Substitutions in a minibinder against a peptidase S9 domain protein

The target is a protein from the Patescibacteria group that contains a peptidase S9 (prolyl oligopeptidase) catalytic domain. The sequence used here may be just one domain of it.

Target sequence: MYALRTRFKNGIVAEFLPPKKKSDKVIILCSGMPSVPAKTDLMEFFAKKNYWVFYPRYRGTWESGGRFLKVSPHKDILEIISQLPRGFKDLWSGKTYKIQPSKIYLLGSSFGGAAALLTSVNNRVTKVVAVSPVVDWRVKSKSEPVDWLCKFVKQAFGGAFRFSMADWNKLKNGKFYNPVSVVKKVNGKKIFIIHAKDDWVVNYKPVKKFTRETNSQLLLLKRGGHLSLSLLQKPQFYKKFKNFIDSK

The binder has 72 residues and starts as: SFFDLEKLKEAIKSEEQLKELFKEFAKEAGKNEKRAEKQAEHIWELFSDKDGKLTLGLDDFIDAVIQVVFFG

The two are predicted to dock like this:
């Protein structure tokens, strides 16, 4: 089954699936980077659990218009949230949908973990589950400096990511698209993070500090490497996800 | 490209085959083969079934290969 596709304001393209049974609960998948533009299995998994599922492309990436990192990527998630009750259209059929969400959940990994965590400050976000999230772009890592990631994106994806070096270098300033910059605004009761101690792409230590300072829930695994959102499809991790989502 | 990765995913029937594939991707990219092998171990542990089939979806398999080739 192919996901439906819509375009929100500011040229933000997103794939979406309606829930299998009628529902007003929404999941937005905040993609990591670099990532392929489709997450069909993950989207279907949650649609079968009766969620509306959205998988957006950040501005300036893939089919989305604009320029990547000109605006903080979490603002694209905020734009989608604001447009759900105002209506959006399936680009293939022209059918219009509107959602009055009772719950909005953000699921983010790696690069997209920062989007989910920053967006959690907004009171319309019910809860966030982040897997291997970046929380501090300035923390040095053996394999992941901001400059290395920039070279990788340009080399591997070329025109799929459209950005200036000036905009990219904003990741180094500590306040642009950086979850640690909003620690005092974060409600940790909304946040569950899963991370592995042996993650060689995103170091777990800044995440451990972030969860302590925000009083967020942390599941810190001994091993697993750089985990992805697909982890949540595993029964034991889905159970932990569901227990968190249902908690008060 | 993506079609080739689909064929490779479908051909994997054991942890050792996944390890060798990830090591070869790392070798071709000039990346750390031992790290690639360890990543394959993690993926097999989490995403294989009792019949020796890799249960990870194609999209996530492609992302895992990208991580090996570019982050390794």

The site on the target spans helices and loops. It includes aromatic residues (Trp148, Phe152, Phe157, Trp200), aliphatic ones (Val36, Leu149, Val201, Leu231), basic ones (Lys39, Arg223, Lys234) and acidic ones (Asp41, Asp198).

Every structure and every change in binding described here is computed, not measured. Each candidate is made from the best design so far, called the reference, and is compared with it. Substitutions are always in the binder.

1. E45S, in helix 3, is predicted to weaken binding relative to the starting design. It trades a long acidic side chain for a short neutral one. Neither design can be placed reliably on the target, so contacts cannot explain the difference, and Glu45 stays.

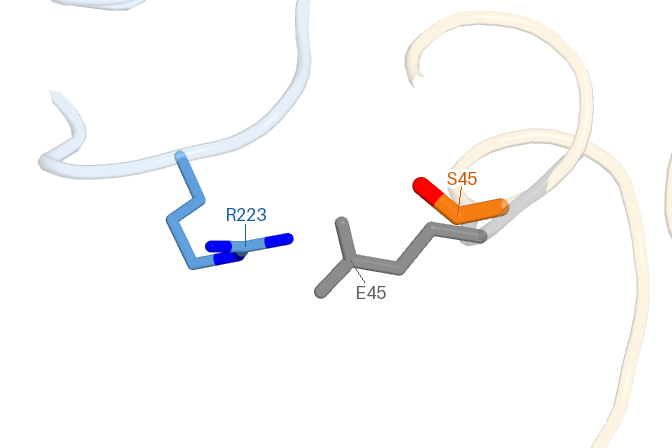
E45S near target Arg223, with the old binder overlaid on the new pose, the old side chain in gray, the new one in orange and the target in blue. Only one of the repeated predictions is pictured each time, with dashes for its possible hydrogen bonds; some don't hold up in repeat predictions, and the text doesn't count them.

2. The candidate carrying Q39T and L46W in helix 3 and Q67S in helix 4 is predicted to bind worse. Two glutamines become shorter polar residues, and a leucine becomes a bulky aromatic. The binding mode remains uncertain, and no single substitution can be blamed. All three are dropped.

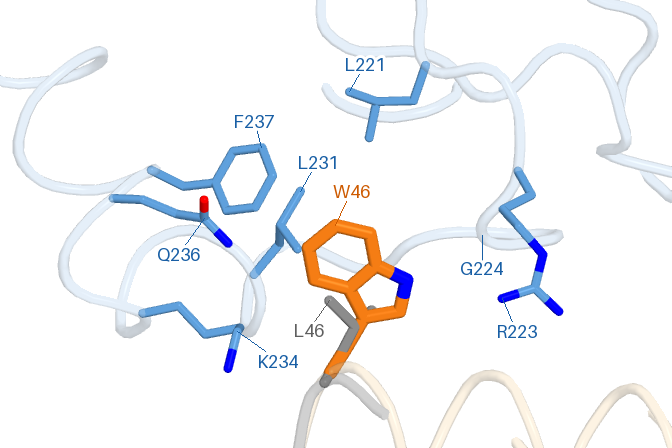
L46W with surrounding target residues, including Leu221, Leu231, Lys234 and Phe237.

3. With R35W in helix 3, the design is inferior by the score. Tryptophan offers a broad surface to bury in place of a flexible positive side chain, but the binder still has no well-defined position. The starting design remains the reference.

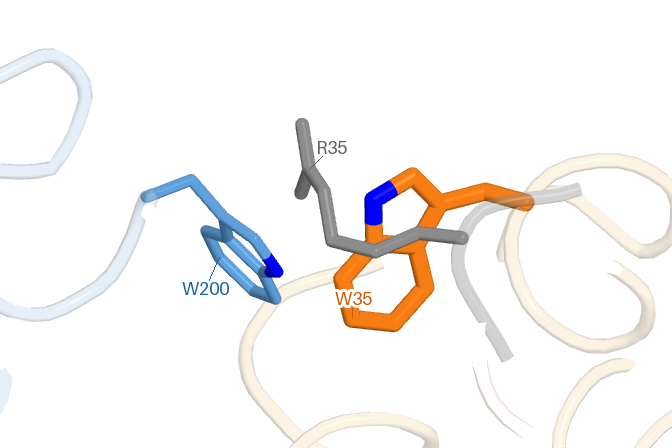
R35W beside target Trp200.

4. D59V, in helix 4, is predicted to be damaging. Valine has neither the charge nor the side-chain hydrogen bonding of aspartate, though without a dependable model of the complex it is unclear whether that is the cause. Asp59 is kept.

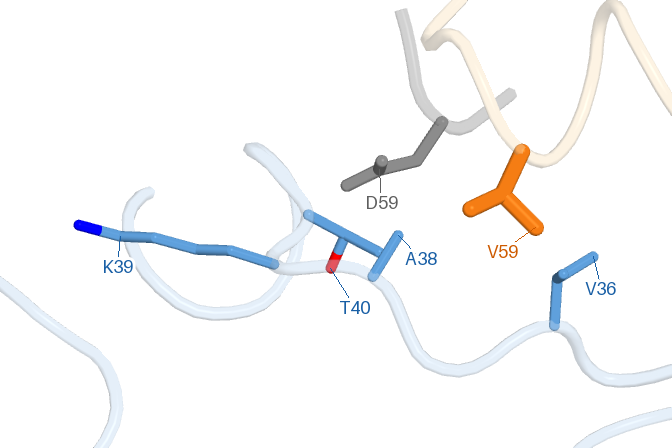
D59V with target Val36, Ala38, Lys39 and Thr40.

5. At the next position, D60P gives a candidate expected to be a weaker binder. Proline removes a negative charge and constrains the backbone of helix 4. Either could matter, but the docking is again too uncertain to say, and the reference is unchanged.

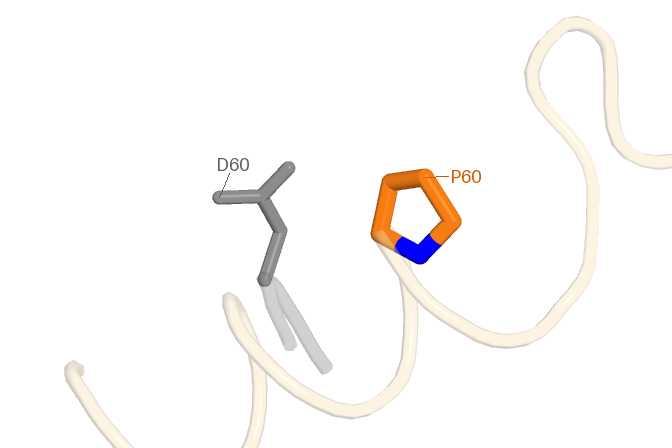
D60P, with the old binder overlaid on the new pose and no target residue near enough to draw.

6. F71Y, toward the end of helix 4, is predicted to strengthen binding greatly. The binder now takes a well-defined position, with its Tyr71 nestled against target Trp148, Phe152, Trp200 and Val201. The only chemical addition is a hydroxyl group. A plausible reading is that the ring suits this largely aromatic patch while the polar tip favors one orientation within it. This candidate becomes the reference.

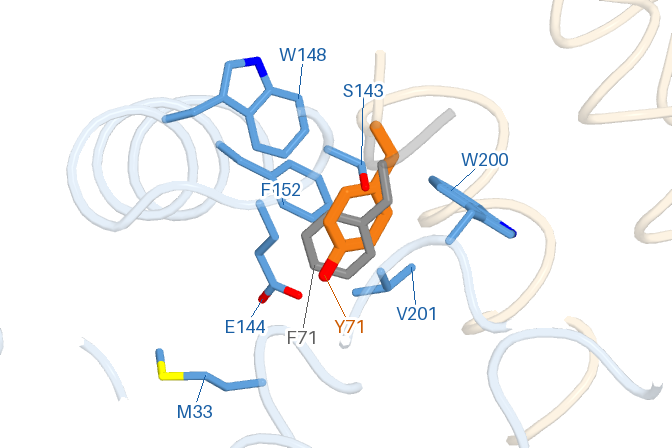
F71Y among target residues including Met33, Trp148, Phe152, Trp200 and Val201.

7. The loop substitution L56F is predicted to bind worse than the new reference. Binder Leu56 only grazes target Ser230, and the phenylalanine makes similarly faint contact with target Ser228. The larger ring gains no real packing, although such marginal contacts do not explain the loss. Leu56 stays.

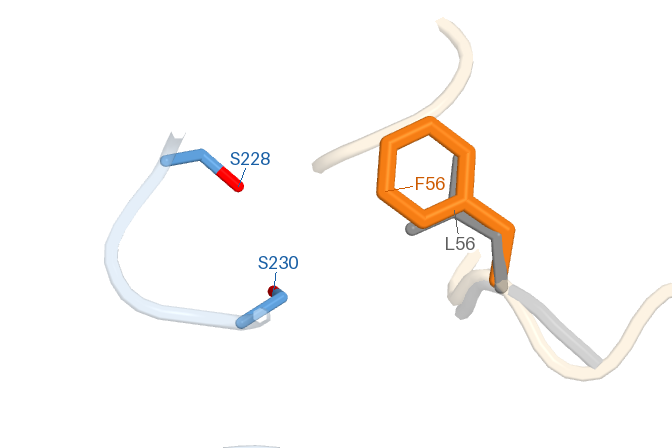
L56F near target Ser228 and Ser230.

8. Together, E45M, F47T and D60E are predicted to be severely damaging. In the reference, binder Glu45 forms a salt bridge with target Arg223, and binder Phe47, in a loop, rests against target Ser230, Leu231 and Lys234. Binder Asp60 pairs with target Lys39 and also touches Ser230. After the substitutions, the binder no longer docks reliably. Methionine removes a charge, threonine removes a ring, and glutamate moves a charge farther from the backbone. Any of these could contribute, and none is carried forward.

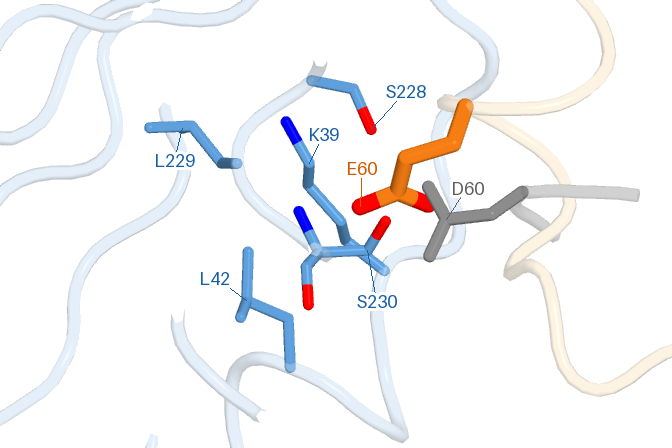
D60E with target residues including Lys39, Leu42 and Ser230.

9. V69R, in helix 4, yields what is expected to be a much stronger binder. Neither valine nor arginine makes a persistent contact with the target here, so the effect appears indirect. Elsewhere, binder Glu41 gains a salt bridge with target Arg223, while binder Ile62 loses its packing against target Val36. Arginine generally suits an exposed helical position better than valine does, which may help the binder settle, but that is an inference. The reference now carries F71Y and V69R.

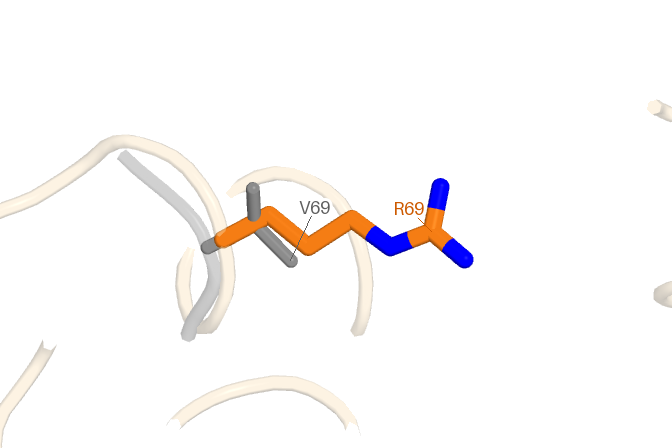
V69R, with no target residue close enough to be shown.

10. Y71F, which restores the original residue, is predicted to weaken binding. The phenylalanine still lies against target Trp148, Phe152 and Trp200 but lacks the tyrosine's contact with Val201. Binder Ile62 regains target Val36. This reversal isolates the hydroxyl and supports its value, although with Arg69 present the binder docks even without it. Tyr71 is retained.

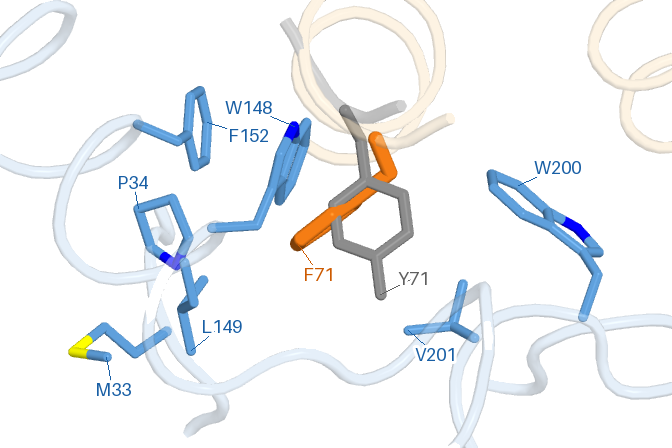
Y71F with target residues including Trp148, Phe152, Trp200 and Val201.

11. The L58Y candidate is inferior by the score. At this position early in helix 4, both side chains merely brush target Asp41. Binder Ile62 picks up target Val36, binder Asp63 gains a hydrogen bond to target Ser35, and binder Lys38 is no longer close to the like charge of target Arg223. These changes look favorable, so the contacts do not account for the outcome. Leu58 is kept.

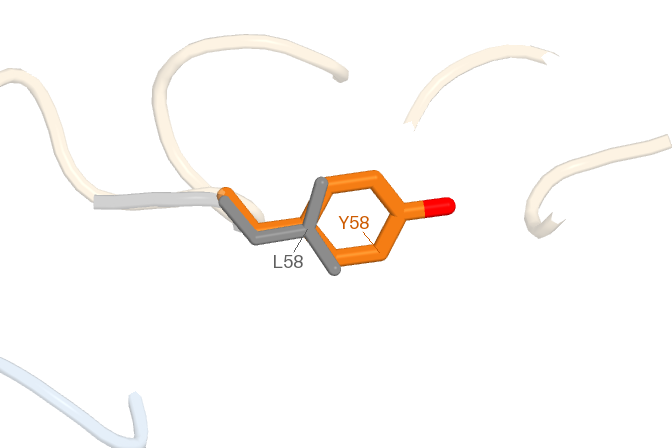
L58Y, with no target residue within drawing distance.

12. E41H, in helix 3, is predicted to weaken binding sharply. Binder Glu41 forms a salt bridge with target Arg223, whereas the mostly neutral histidine holds no lasting contact. New hydrogen bonds link binder Gln39 to target Trp200 and binder Asp63 to target Ser35, and binder Lys38 again parts from Arg223, yet these do not compensate. The result suggests that a negative charge facing this arginine matters a great deal, and Glu41 stays.

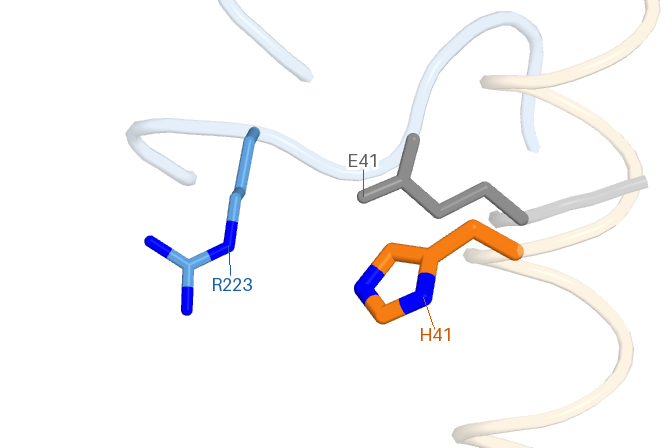
E41H and target Arg223.

13. F47H is predicted to be tolerated, with binding about unchanged. Binder Phe47 lies against target Ser230, Leu231 and Lys234, while histidine keeps only Ser230. The extra packing apparently adds little, at least when another ring fills the position. With no clear gain, the reference keeps Phe47.

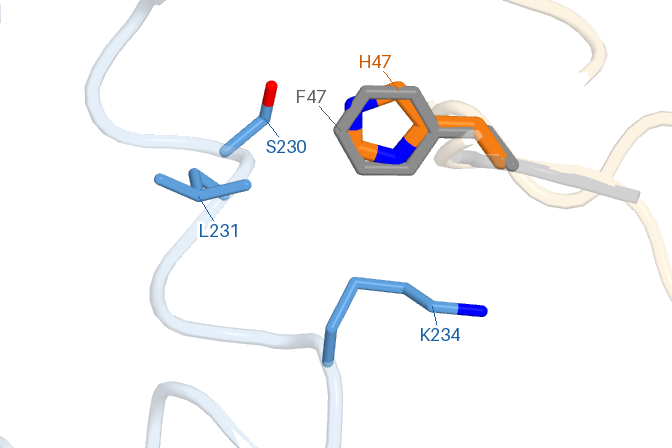
F47H beside target Ser230, Leu231 and Lys234.

14. The combination of H42Y, F70A and G72M is predicted to be advantageous. In helix 3, binder His42 hydrogen-bonds to target Asp198 and the backbone of Gly225, and touches Gly224. Tyr42 keeps a hydrogen bond to Asp198 and spreads across target Asp198, Trp200, Arg223, Gly224 and Gly225. Binder Ala70 retains target Phe152 but gives up the phenylalanine's contacts with Gln155 and Ala156. At the binder's terminus, Gly72 hardly reaches target Trp148, whereas Met72 leans on Trp200. The whole binder also shifts. Its Lys31 meets target Trp148, its Lys38 meets Trp200, and its Gln39 hydrogen-bonds to the backbone of target His226. Meanwhile, its Phe47 leaves target Leu231, and its Tyr71 leaves target Trp148 and Phe152. Fuller coverage of Trp200 may explain the gain, but the credit cannot be divided among the substitutions. All three enter the reference.

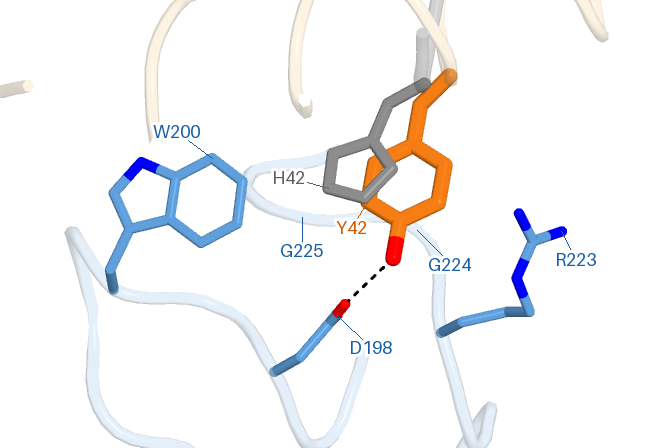
H42Y with target Asp198, Trp200, Arg223, Gly224 and Gly225.

15. A candidate with F47L, I62V and A70I is predicted to bind far worse. Binder Phe47 packs against target Ser230 and Lys234, while leucine only skims Ser230 and Leu231. Binder Val62 keeps the contact with target Val36, and binder Ile70 reaches target Pro34 and Trp148 as well as Phe152. A backbone hydrogen bond to target Lys234 passes from binder Leu46 to Ser48. Binder Ile66 loses Pro34, and binder Arg69 loses a contact it has by now made with Phe152. Ile70 may gain its contacts at its neighbors' expense, but the three effects cannot be separated. The set is discarded.

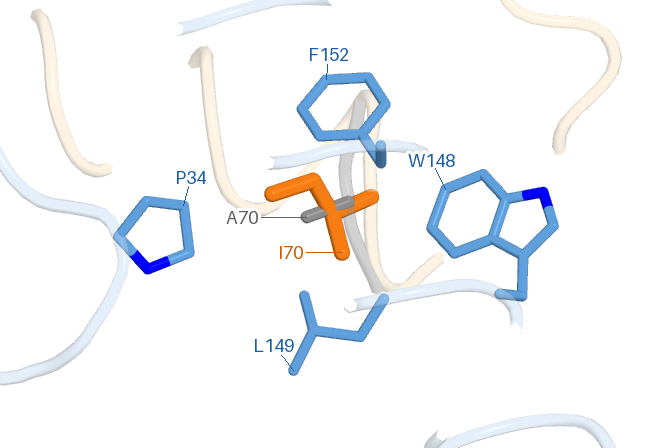
A70I among target Pro34, Trp148, Leu149 and Phe152.

16. A70P alone is expected to make a weaker binder. Proline touches target Phe152 just as alanine does, and binder Ile66 gains contact with that ring. Farther away, binder Lys31 loses target Trp148 and binder Gln39 loses its hydrogen bond to target His226, although binder Lys38 moves clear of target Arg223. Proline lacks a backbone amide hydrogen, so it may distort the end of helix 4 and alter how the binder sits. Ala70 stays.

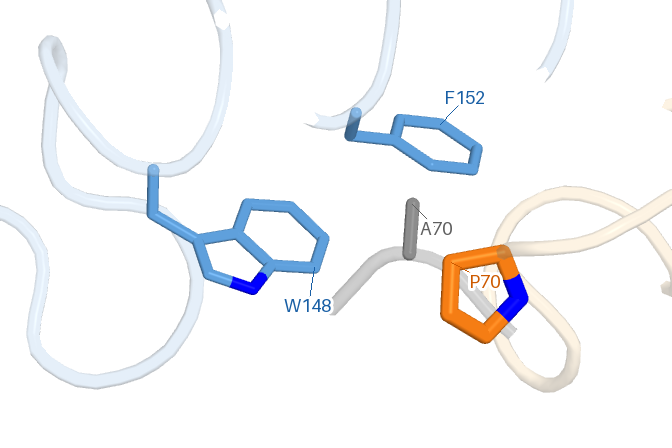
A70P near target Trp148 and Phe152, with the old binder overlaid on the new pose.

17. Y42A is predicted to be damaging. Alanine touches only target Gly224, giving up the tyrosine's hydrogen bond to Asp198 and the rest of its packing. The binder shifts, its Lys38 moves away from target Trp200 and Arg223, and its Glu41 loses the salt bridge with Arg223. The tyrosine therefore seems both to make contacts and to position its neighbors, and it is kept. This comparison favors tyrosine over alanine, but does not show how much it adds over histidine.

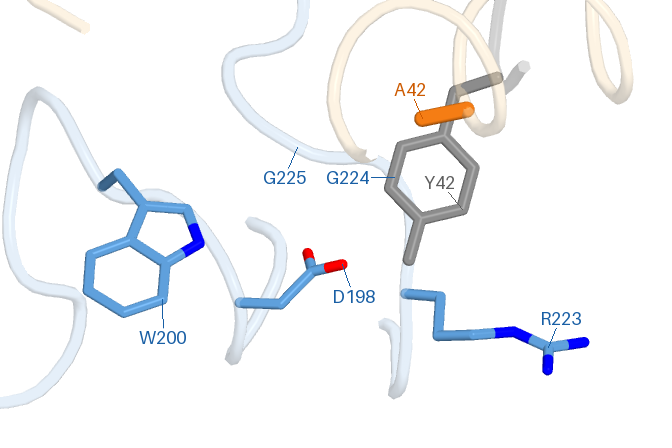
Y42A with target Asp198, Trp200, Arg223, Gly224 and Gly225.

The best design overall is candidate 14, which carries H42Y, V69R, F70A, F71Y and G72M. It is predicted to bind far better than the starting design, and its interface is modelled with confidence.

Final sequence: SFFDLEKLKEAIKSEEQLKELFKEFAKEAGKNEKRAEKQAEYIWELFSDKDGKLTLGLDDFIDAVIQVRAYM

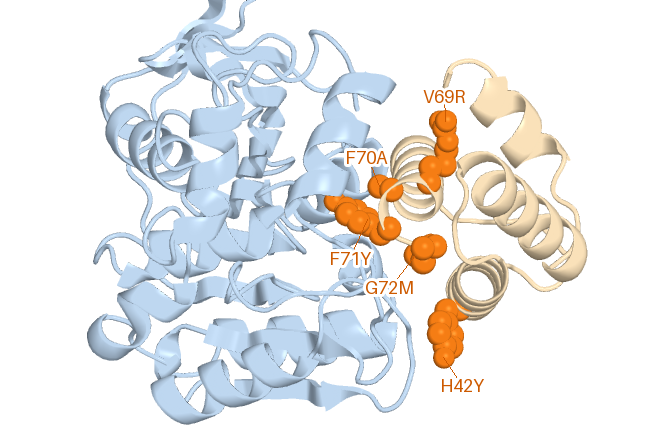
The whole final complex, with the target in pale blue, the binder in pale orange and the side chains that differ from the start as orange spheres.

Against this target, the predictions favor aromatic side chains with polar tips at binder positions 42 and 71. Tyr42 hydrogen-bonds to target Asp198 and covers Trp200 and the loop from Arg223 to Gly225. In the final model, Tyr71 lies against target Leu149 and Val201 and hydrogen-bonds to the backbone of Met33. Binder Arg35, Lys38, Gln39 and Met72 add long side chains around target Trp200. Arginine is strongly favored over valine at binder position 69, for reasons the contacts leave open.

The predictions also favor acidic side chains opposite the target's basic ones. Binder Glu41 and Glu45 pair with target Arg223, and binder Asp60 and Asp63 with target Lys39, with the clearest evidence for Glu41. Nearby, binder Asp59 hydrogen-bonds to target Thr40, and binder Ile62 and Ile66 supply nonpolar packing against target Val36, Pro34 and Phe157. Binder position 47 accepts histidine about as well as phenylalanine in the background tested, and alanine serves at position 70 alongside Tyr42 and Met72.

The predictions argue against removing these acidic groups, trimming either tyrosine, putting proline at position 60 or 70, or replacing the peripheral leucines at 56 and 58 with aromatics. Added contacts alone are a poor guide, since several candidates gain some and are still predicted to bind worse.